# Substitutions in a minibinder against a bacterial PASTA domain-containing protein

The target was a bacterial PASTA domain-containing protein: MEELTAQNEQLTADLEDQRAEVERLTGDNEDLADQVSTLEEANAELTERIEQILDEVDAALVPAPDLVGGTAEAAAAQAEENGWVLVQIPTASDGAEPGTVLSQSPPAGTPMLSGSALAIGVASQPEAPPPSDAGTVFESSGTGPGTLDTFVLEGGTRHAVIYSFTGEGRHTVSVVDADGSTVLRLVDVNGTKEGATHIPLTGTYALKVDVGDDVDWQLQVVRLP

The starting design was a 63-residue minibinder: SDKIEKYFTLDAYGLGKNLIFVKKNGKWYLPDEEDVPVDEELVERIYERYKNLPKVFLQDVKL

Backbone model:
């Protein structure tokens, strides 16, 4: 009789201990479920905010006009109207009247935002003067792929890379940090091509050139006025 | 570790809007929402959609 009473008391105490633990775990589970629900709502709101910004960006995109065969003056007027940064690259030509647009980057129809760089190759006398070194932050030329020396992009100034590729295939130029990790892809073009694009970064970086082994290239990083 | 691994920036200059992502500890965040990660699939879709646009503005990103 007394042995069974003691065993019943111990089992009752054990049941109360287990009940308390179940109650605690149930509360923890409810708290975690609430936290998950709150985070899911925050994530959905954040996603909606991001998508609204993207919709505004898409609505503000303007296709690059077809500038080839026109004048650099007309190209400058269109760039001003759309808020594009026009980069004019003198290109020696035997047959084209000086000021004729021989090439453009990005191509006609490419979506562009205000402040985007639009590069044009502009016909000049058969022997063009050397480009000015004013505003040059970095320049290099070579053949085939490589990671180039570092340079500093100063704050408070806009920058662009001016590029030229000679050769077939896909050509990319990326910005890498000190660890060699890609931060941003600046250029992704095909075939023999020249142009420019904006560099929206401040700090110390290098360029990584990914081209075919036999592709010649020239790169110049400049401060924009 | 809260070391920043990567940045992605998109700035709509004429709209007064910007979109900056930072990657920390294998997850993407907006700089002002450090407690709520952005889905990596979304960041990747945005990158693929806009990677060929010239970046026209540099946003100050505090490291």
């Amino acid at each position: 009789m007394e042995e069974l009473t003691a065993q019943n008391e111990q089992l009752t105490a054990d049941l109360e201990d287990q009940r308390a633990e179940v109650e605690r775990l149930t509360g923890d589970n409810e708290d975690l479920a609430d936290q998950v629900s709150t985070l899911e709502e925050a994530n959905a709101e954040l996603t909606e905010r991001i998508e609204q910004i993207l919709d505004e960006v898409d609505a503000a995109l303007v296709p690059a006009p077809d500038l080839v065969g026109g004048t650099a003056e007309a190209a400058a007027a269109q760039a001003e109207e759309n808020g594009w940064v026009l980069v004019q690259i003198p290109t020696a030509s035997d047959g084209a009247e000086p000021g004729t647009v021989l090439s453009q980057s990005p191509p006609a129809g490419t979506p562009m935002l205000s402040g985007s760089a639009l590069a044009i190759g502009v016909a000049s006398q058969p022997e063009a003067p050397p480009p000015s070194d004013a505003g040059t932050v970095f320049e290099s030329s070579g053949t085939g792929p490589g990671t180039l020396d570092t340079f500093v992009l100063e704050g408070g100034t806009r920058h662009a890379v001016i590029y030229s590729f000679t050769g077939e295939g896909r050509h990319t130029v990326s910005v890498v940090d000190a660890d060699g990790s890609t931060v941003l892809r600046l250029v992704d073009v095909n075939g023999t091509k020249e142009g420019a694009t904006h560099i929206p970064l401040t700090g110390t970086y290098a360029l990584k050139v990914d081209v075919g082994d036999d592709v010649d290239w020239q790169l110049q990083v400049v401060r924009l006025p | 570790s809260d070391k920043i691994e990567k940045y992605f920036t998109l700035d709509a200059y004429g709209l007064g809007k910007n979109l900056i992502f930072v990657k920390k500890n294998g997850k993407w965040y907006l700089p002002d929402e450090e407690d709520v990660p952005v889905d990596e699939e979304l960041v990747e879709r945005i990158y693929e959609r806009y990677k060929n646009l010239p970046k026209v503005f540099l946003q100050d990103v505090k490291l």

All structures and binding outcomes here were predicted by computer, not measured.

The binder lay along a target helix, with its Leu19, Phe21, Val38 and Leu42 gathered around target Ile50, and its Ile46 and Tyr50 against target Leu54. Salt bridges reached target Arg49, Glu56 and Asp58. The binder's last strand met a second surface around target Ser116, His198 and Pro200.

Substitutions always refer to the binder, and each mutant was compared with its parent, the best design up to that point.

## 1. Leucine 15 to threonine, lysine 51 to glutamate, phenylalanine 57 to tyrosine

This mutant was predicted to bind far less strongly than the parent. It could not be placed reliably on the target. Leu15 had rested on target Glu56, Val57 and Ala60, which a smaller, polar threonine might cover poorly, but the three effects could not be separated.

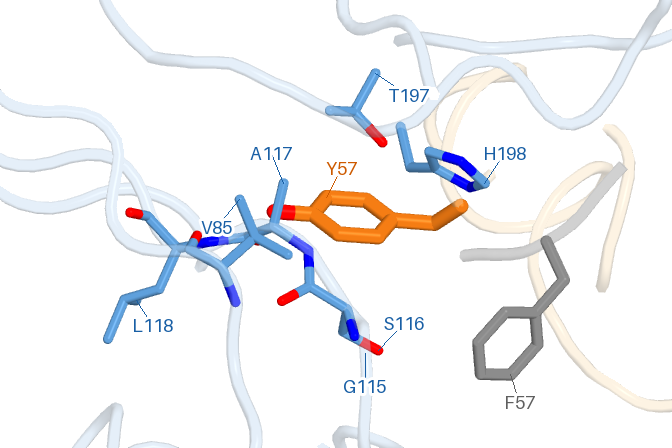
Phenylalanine 57 (gray) to tyrosine (orange), overlaid on the parent's pose, with target residues in blue, including Ser116, Thr197 and His198. In every panel, a dashed line is a polar contact in that particular model; the text goes by what most predictions agree on, which may be fewer bonds.

## 2. Valine 36 to threonine

Predicted binding after this substitution appeared unchanged. Threonine, similar to valine in shape, kept the packing against target Ala42 and Leu46 but not Asn43. The binder shifted, losing a backbone hydrogen bond to that asparagine while gaining hydrophobic contacts that may have compensated.

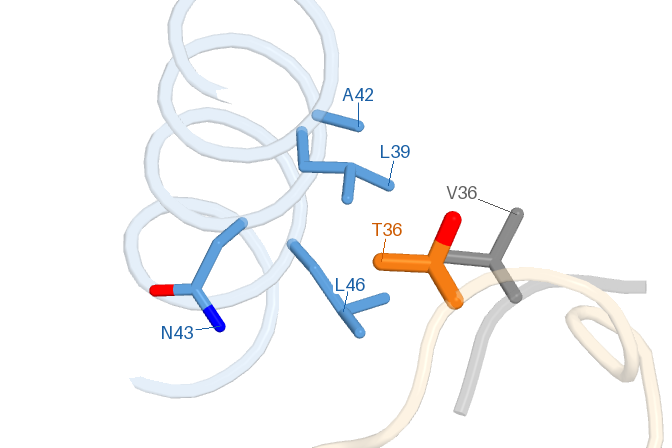
Valine 36 to threonine, beside target Leu39, Ala42, Asn43 and Leu46.

## 3. Proline 54 to glutamine

Judged against the parent, this mutant's modelled hold on the target was firmer. Proline had only grazed target Ser116. Glutamine settled against target Ser116, Ala117, Ala196 and Thr197 and hydrogen-bonded to the backbones of both alanines, while its own backbone bonded to the threonine. Proline has no hydrogen-bond donor, so glutamine probably satisfied polar groups that had gone unused. This became the parent.

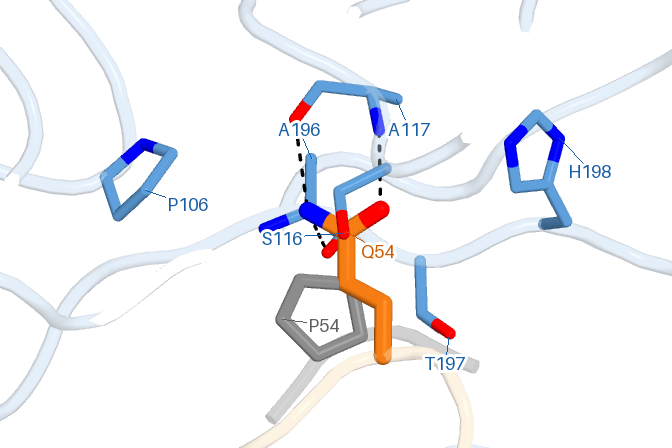
Proline 54 to glutamine, among target Ser116, Ala117, Ala196 and Thr197.

## 4. Leucine 30 to aspartate, arginine 49 to histidine, leucine 53 to isoleucine

With these substitutions, affinity was expected to stay about where it was. Histidine gave up arginine's salt bridge to target Asp58, but aspartate still met target Leu46, and isoleucine still met target Leu61 and Pro111. A new hydrogen bond from binder Tyr50 to the backbone of target Leu54 may have helped offset the loss. The parent was kept.

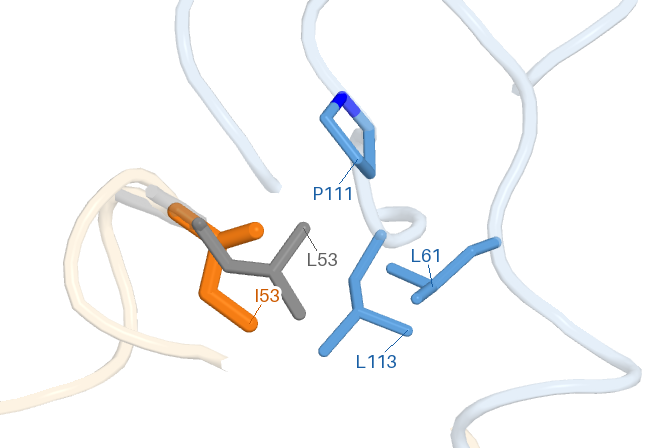
Leucine 53 to isoleucine, with target Leu61, Pro111 and Leu113.

## 5. Leucine 10 to tyrosine

This was computed to be a strongly affinity-reducing change. Leucine had leaned on target Val57, whereas the mutant had no dependable binding pose. A bulkier ring with a polar tip may not have fitted against the target helix.

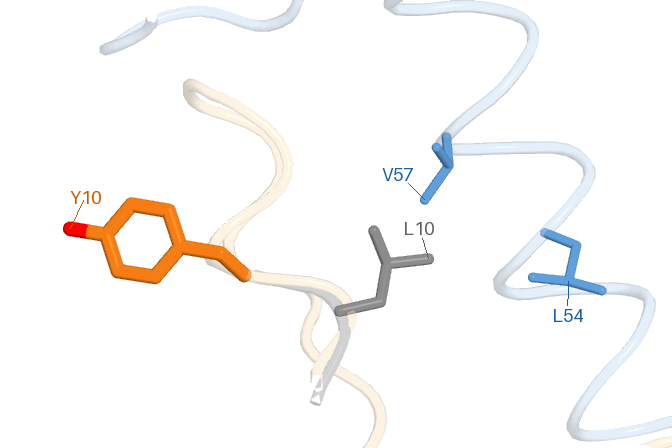
Leucine 10 to tyrosine, overlaid on the parent's pose near target Leu54 and Val57.

## 6. Lysine 3 to aspartate

The mutant was predicted to bind about as strongly as the parent. Neither residue made lasting contact with the target, which probably explained why reversing the charge mattered so little.

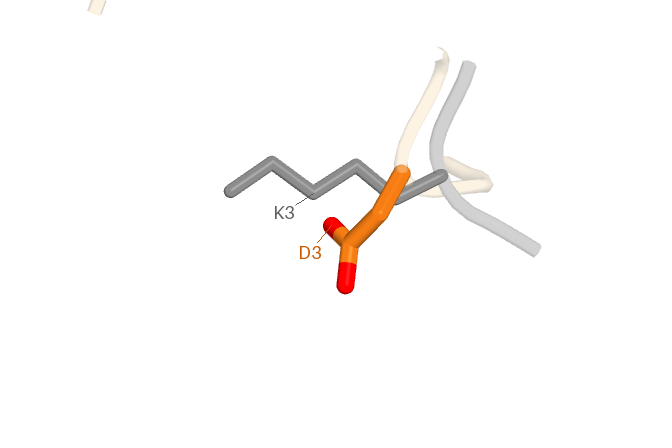
Lysine 3 to aspartate, with no target residue near enough to draw.

## 7. Glutamate 48 to aspartate, lysine 51 to leucine, phenylalanine 57 to leucine

Modelled binding after these substitutions was reduced. Position 48 stayed off the interface and position 51 at its fringe. Phe57, however, had covered target Leu184 and Pro200, and leucine lost both contacts as the binder shifted. The missing ring was a plausible cause, though it was not tested alone.

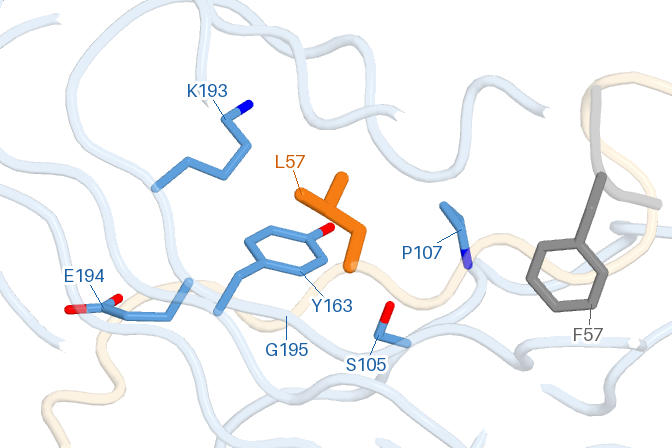
Phenylalanine 57 to leucine, with the parent overlaid on the new pose near target Pro107, Tyr163 and Glu194.

## 8. Proline 37 to leucine, tyrosine 47 to phenylalanine, leucine 53 to isoleucine

Compared with the parent's, this mutant's predicted grip was looser. Position 37 lost its backbone hydrogen bond to target Asn43, and phenylalanine lacked the hydroxyl for Tyr47's bond to target Asp188. Isoleucine preserved the packing at position 53, so the lost hydrogen bonds seemed the likelier explanation.

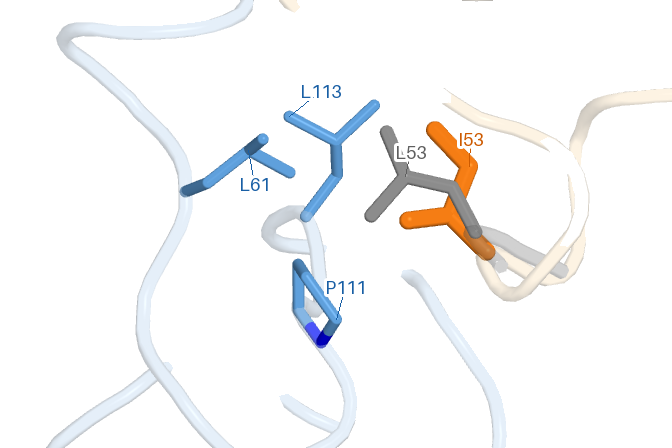
Leucine 53 to isoleucine, beside target Leu61, Pro111 and Leu113.

## 9. Aspartate 32 to leucine, aspartate 39 to methionine, leucine 53 to isoleucine

Given these substitutions, affinity was expected to fall sharply. Asp32 had formed a salt bridge with target Arg49, and Asp39 a hydrogen bond with target Asn43, and their hydrophobic replacements kept neither. Isoleucine held on to target Leu61 but this time lost Pro111. The losses may have added up.

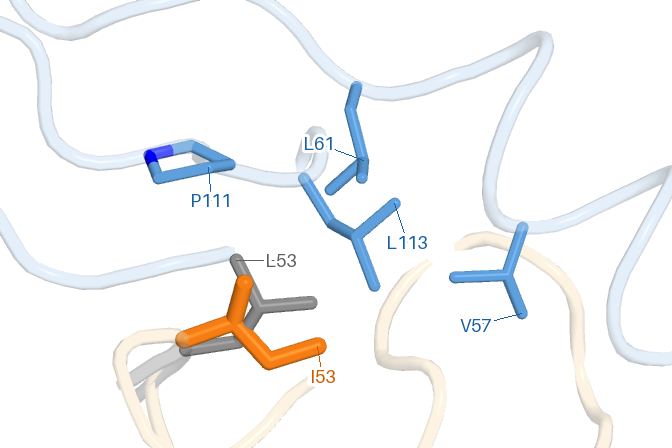
Leucine 53 to isoleucine, near target Val57, Leu61, Pro111 and Leu113.

## 10. Leucine 10 to glutamate, leucine 15 to phenylalanine, aspartate 32 to serine

Together, these were computed to be strongly affinity-reducing. No trustworthy pose emerged, leaving only the parent's contacts as clues. Glutamate put a charge where leucine had met target Val57, phenylalanine added bulk near target Glu56 and Ala60, and serine removed the charge paired with target Arg49. Any of these could have contributed.

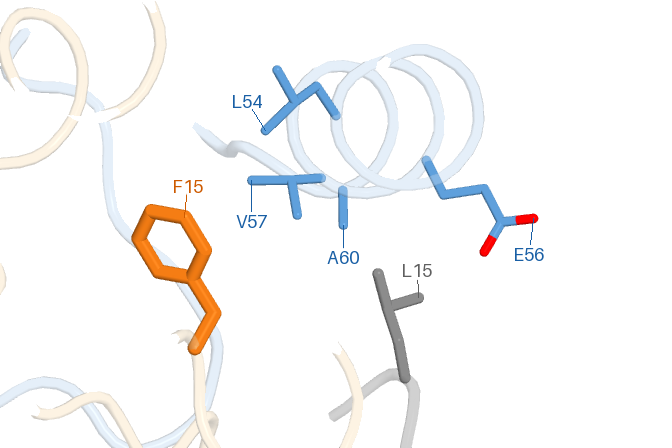
Leucine 15 to phenylalanine, overlaid on the parent's pose near target Glu56, Val57 and Ala60.

## 11. Isoleucine 46 to threonine

This mutant was predicted to bind less strongly than the parent. Threonine still touched target Leu54, but the binder moved, and its Tyr50 lost both its packing on that leucine and its hydrogen bond to target Asp58. The larger, nonpolar isoleucine probably helped seat the binder's helix.

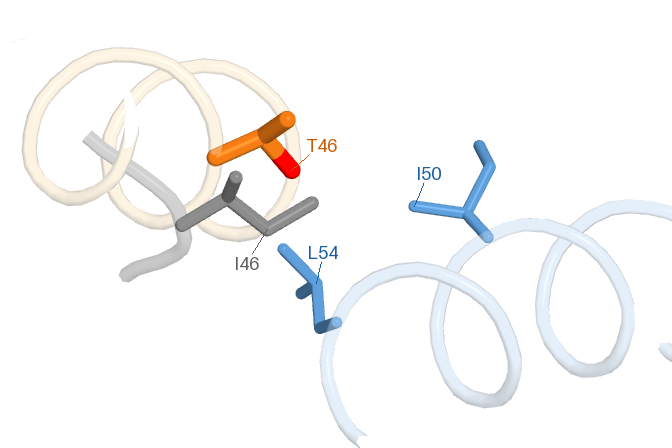
Isoleucine 46 to threonine, with the parent overlaid on the new pose beside target Ile50 and Leu54.

## 12. Asparagine 18 to leucine, leucine 53 to methionine, lysine 55 to phenylalanine

Predicted binding after these substitutions improved. Lys55 had lain against target Leu113 alone, whereas phenylalanine also reached target Val57 and Leu61, a hydrophobic patch well suited to an aromatic ring. Methionine kept leucine's contacts, and position 18 remained off the interface. Binder Asp60 also gained a backbone hydrogen bond with target Val183. The ring was an attractive explanation, but its effect was not isolated. All three substitutions were carried forward.

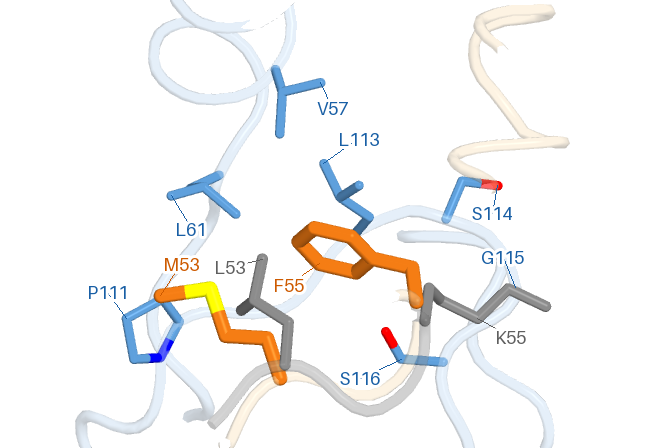
Lysine 55 to phenylalanine and leucine 53 to methionine, with target Val57, Leu61, Pro111 and Leu113.

## 13. Phenylalanine 8 to leucine

Set against the parent, this mutant had a firmer modelled hold. Neither side chain touched the target consistently. Elsewhere, binder Leu19 gained contact with target Ile53, while binder Asp32 lost its salt bridge to target Arg49. The contacts did not explain the gain. This became the parent.

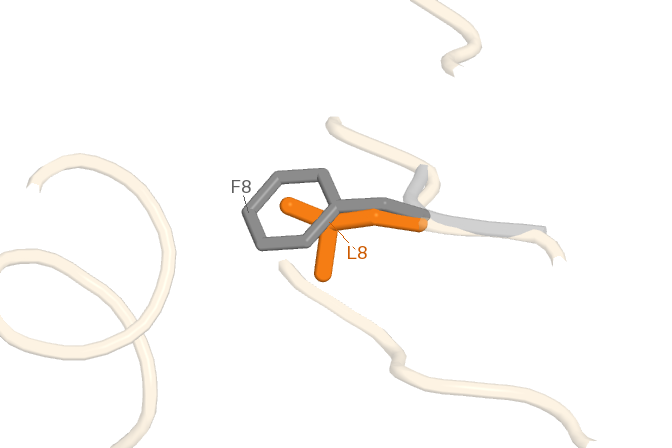
Phenylalanine 8 to leucine, with no target residue close enough to show.

## 14. Lysine 51 to glutamate, glutamine 54 to proline, aspartate 60 to tryptophan

With these substitutions, affinity was expected to drop steeply. Lys51 had by now formed a salt bridge with target Asp188, which the like-charged glutamate lost. Proline exchanged glutamine's hydrogen bonds and packing for contact with target Pro106. Tryptophan lay against target Arg185, but the backbone bonds from binder positions 58 and 60 to target Arg185 and Val183 disappeared. Given mutant 3, restoring proline probably accounted for part of the drop.

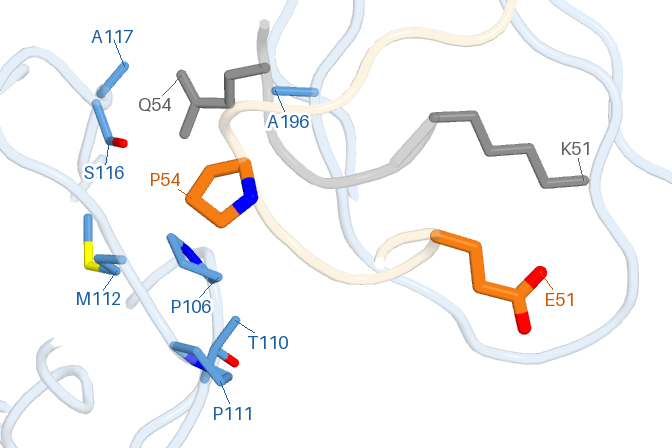
Glutamine 54 to proline and lysine 51 to glutamate, with target Pro106, Ser116, Ala117 and Ala196.

## 15. Arginine 49 to lysine

This was computed to be a roughly affinity-neutral change. Lysine preserved the salt bridge to target Asp58, suggesting that either positive side chain could serve. The parent was retained.

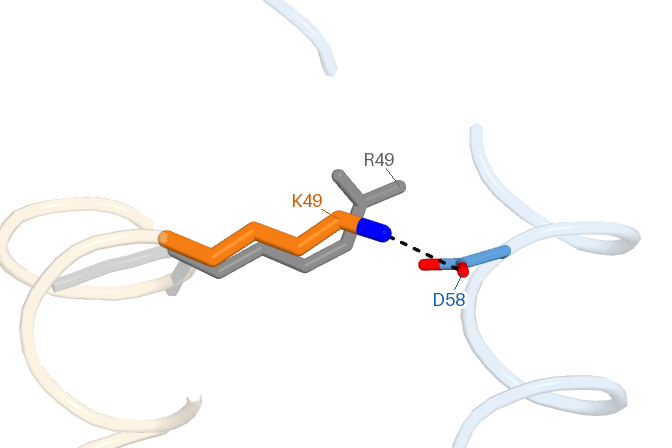
Arginine 49 to lysine, beside target Asp58.

## The final design and what the target wanted

The best design was mutant 13: SDKIEKYLTLDAYGLGKLLIFVKKNGKWYLPDEEDVPVDEELVERIYERYKNMQFVFLQDVKL

It carried phenylalanine 8 to leucine, asparagine 18 to leucine, leucine 53 to methionine, proline 54 to glutamine and lysine 55 to phenylalanine. It was predicted to bind far more strongly than the starting design, through a confidently modelled interface.

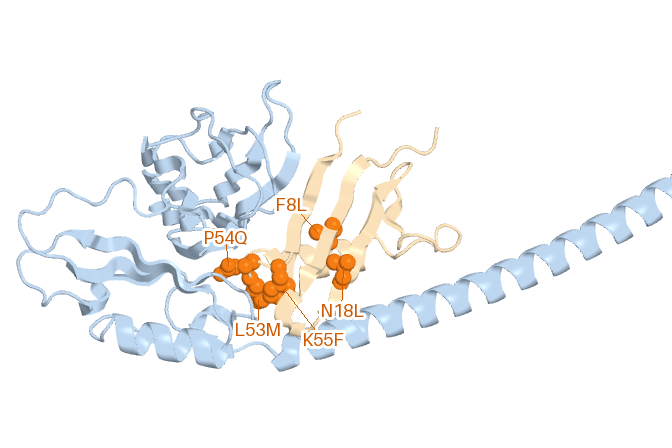
The final complex, with the target pale blue, the binder pale orange and the substituted side chains as orange spheres.

Along the target helix, the predictions favored a hydrophobic face, including binder Leu15, Leu19, Phe21, Val38, Leu42 and Ile46. Polar partners bordered it, with binder Asp39 meeting target Asn43, and binder Tyr50 and a positive residue at 49 meeting target Asp58. Binder Phe55 linked this helix to target Leu113.

On the second surface, they favored a hydrogen-bonding glutamine at binder position 54, the single substitution whose gain was best explained. The best design also set its Tyr47 and Lys51 against target Asp188, laid Phe57 over target Leu184, His198 and Pro200, and paired its last strand with the backbone of target Val183 and Arg185.

In the binder, the predictions argued against proline at 54, tyrosine at 10 and threonine at 46, and preferred leucine to phenylalanine at 8. Less certainly, since these changes came in groups, they disfavored replacing Leu15 or Phe57, or removing the polar partners of target Asn43 and Asp188.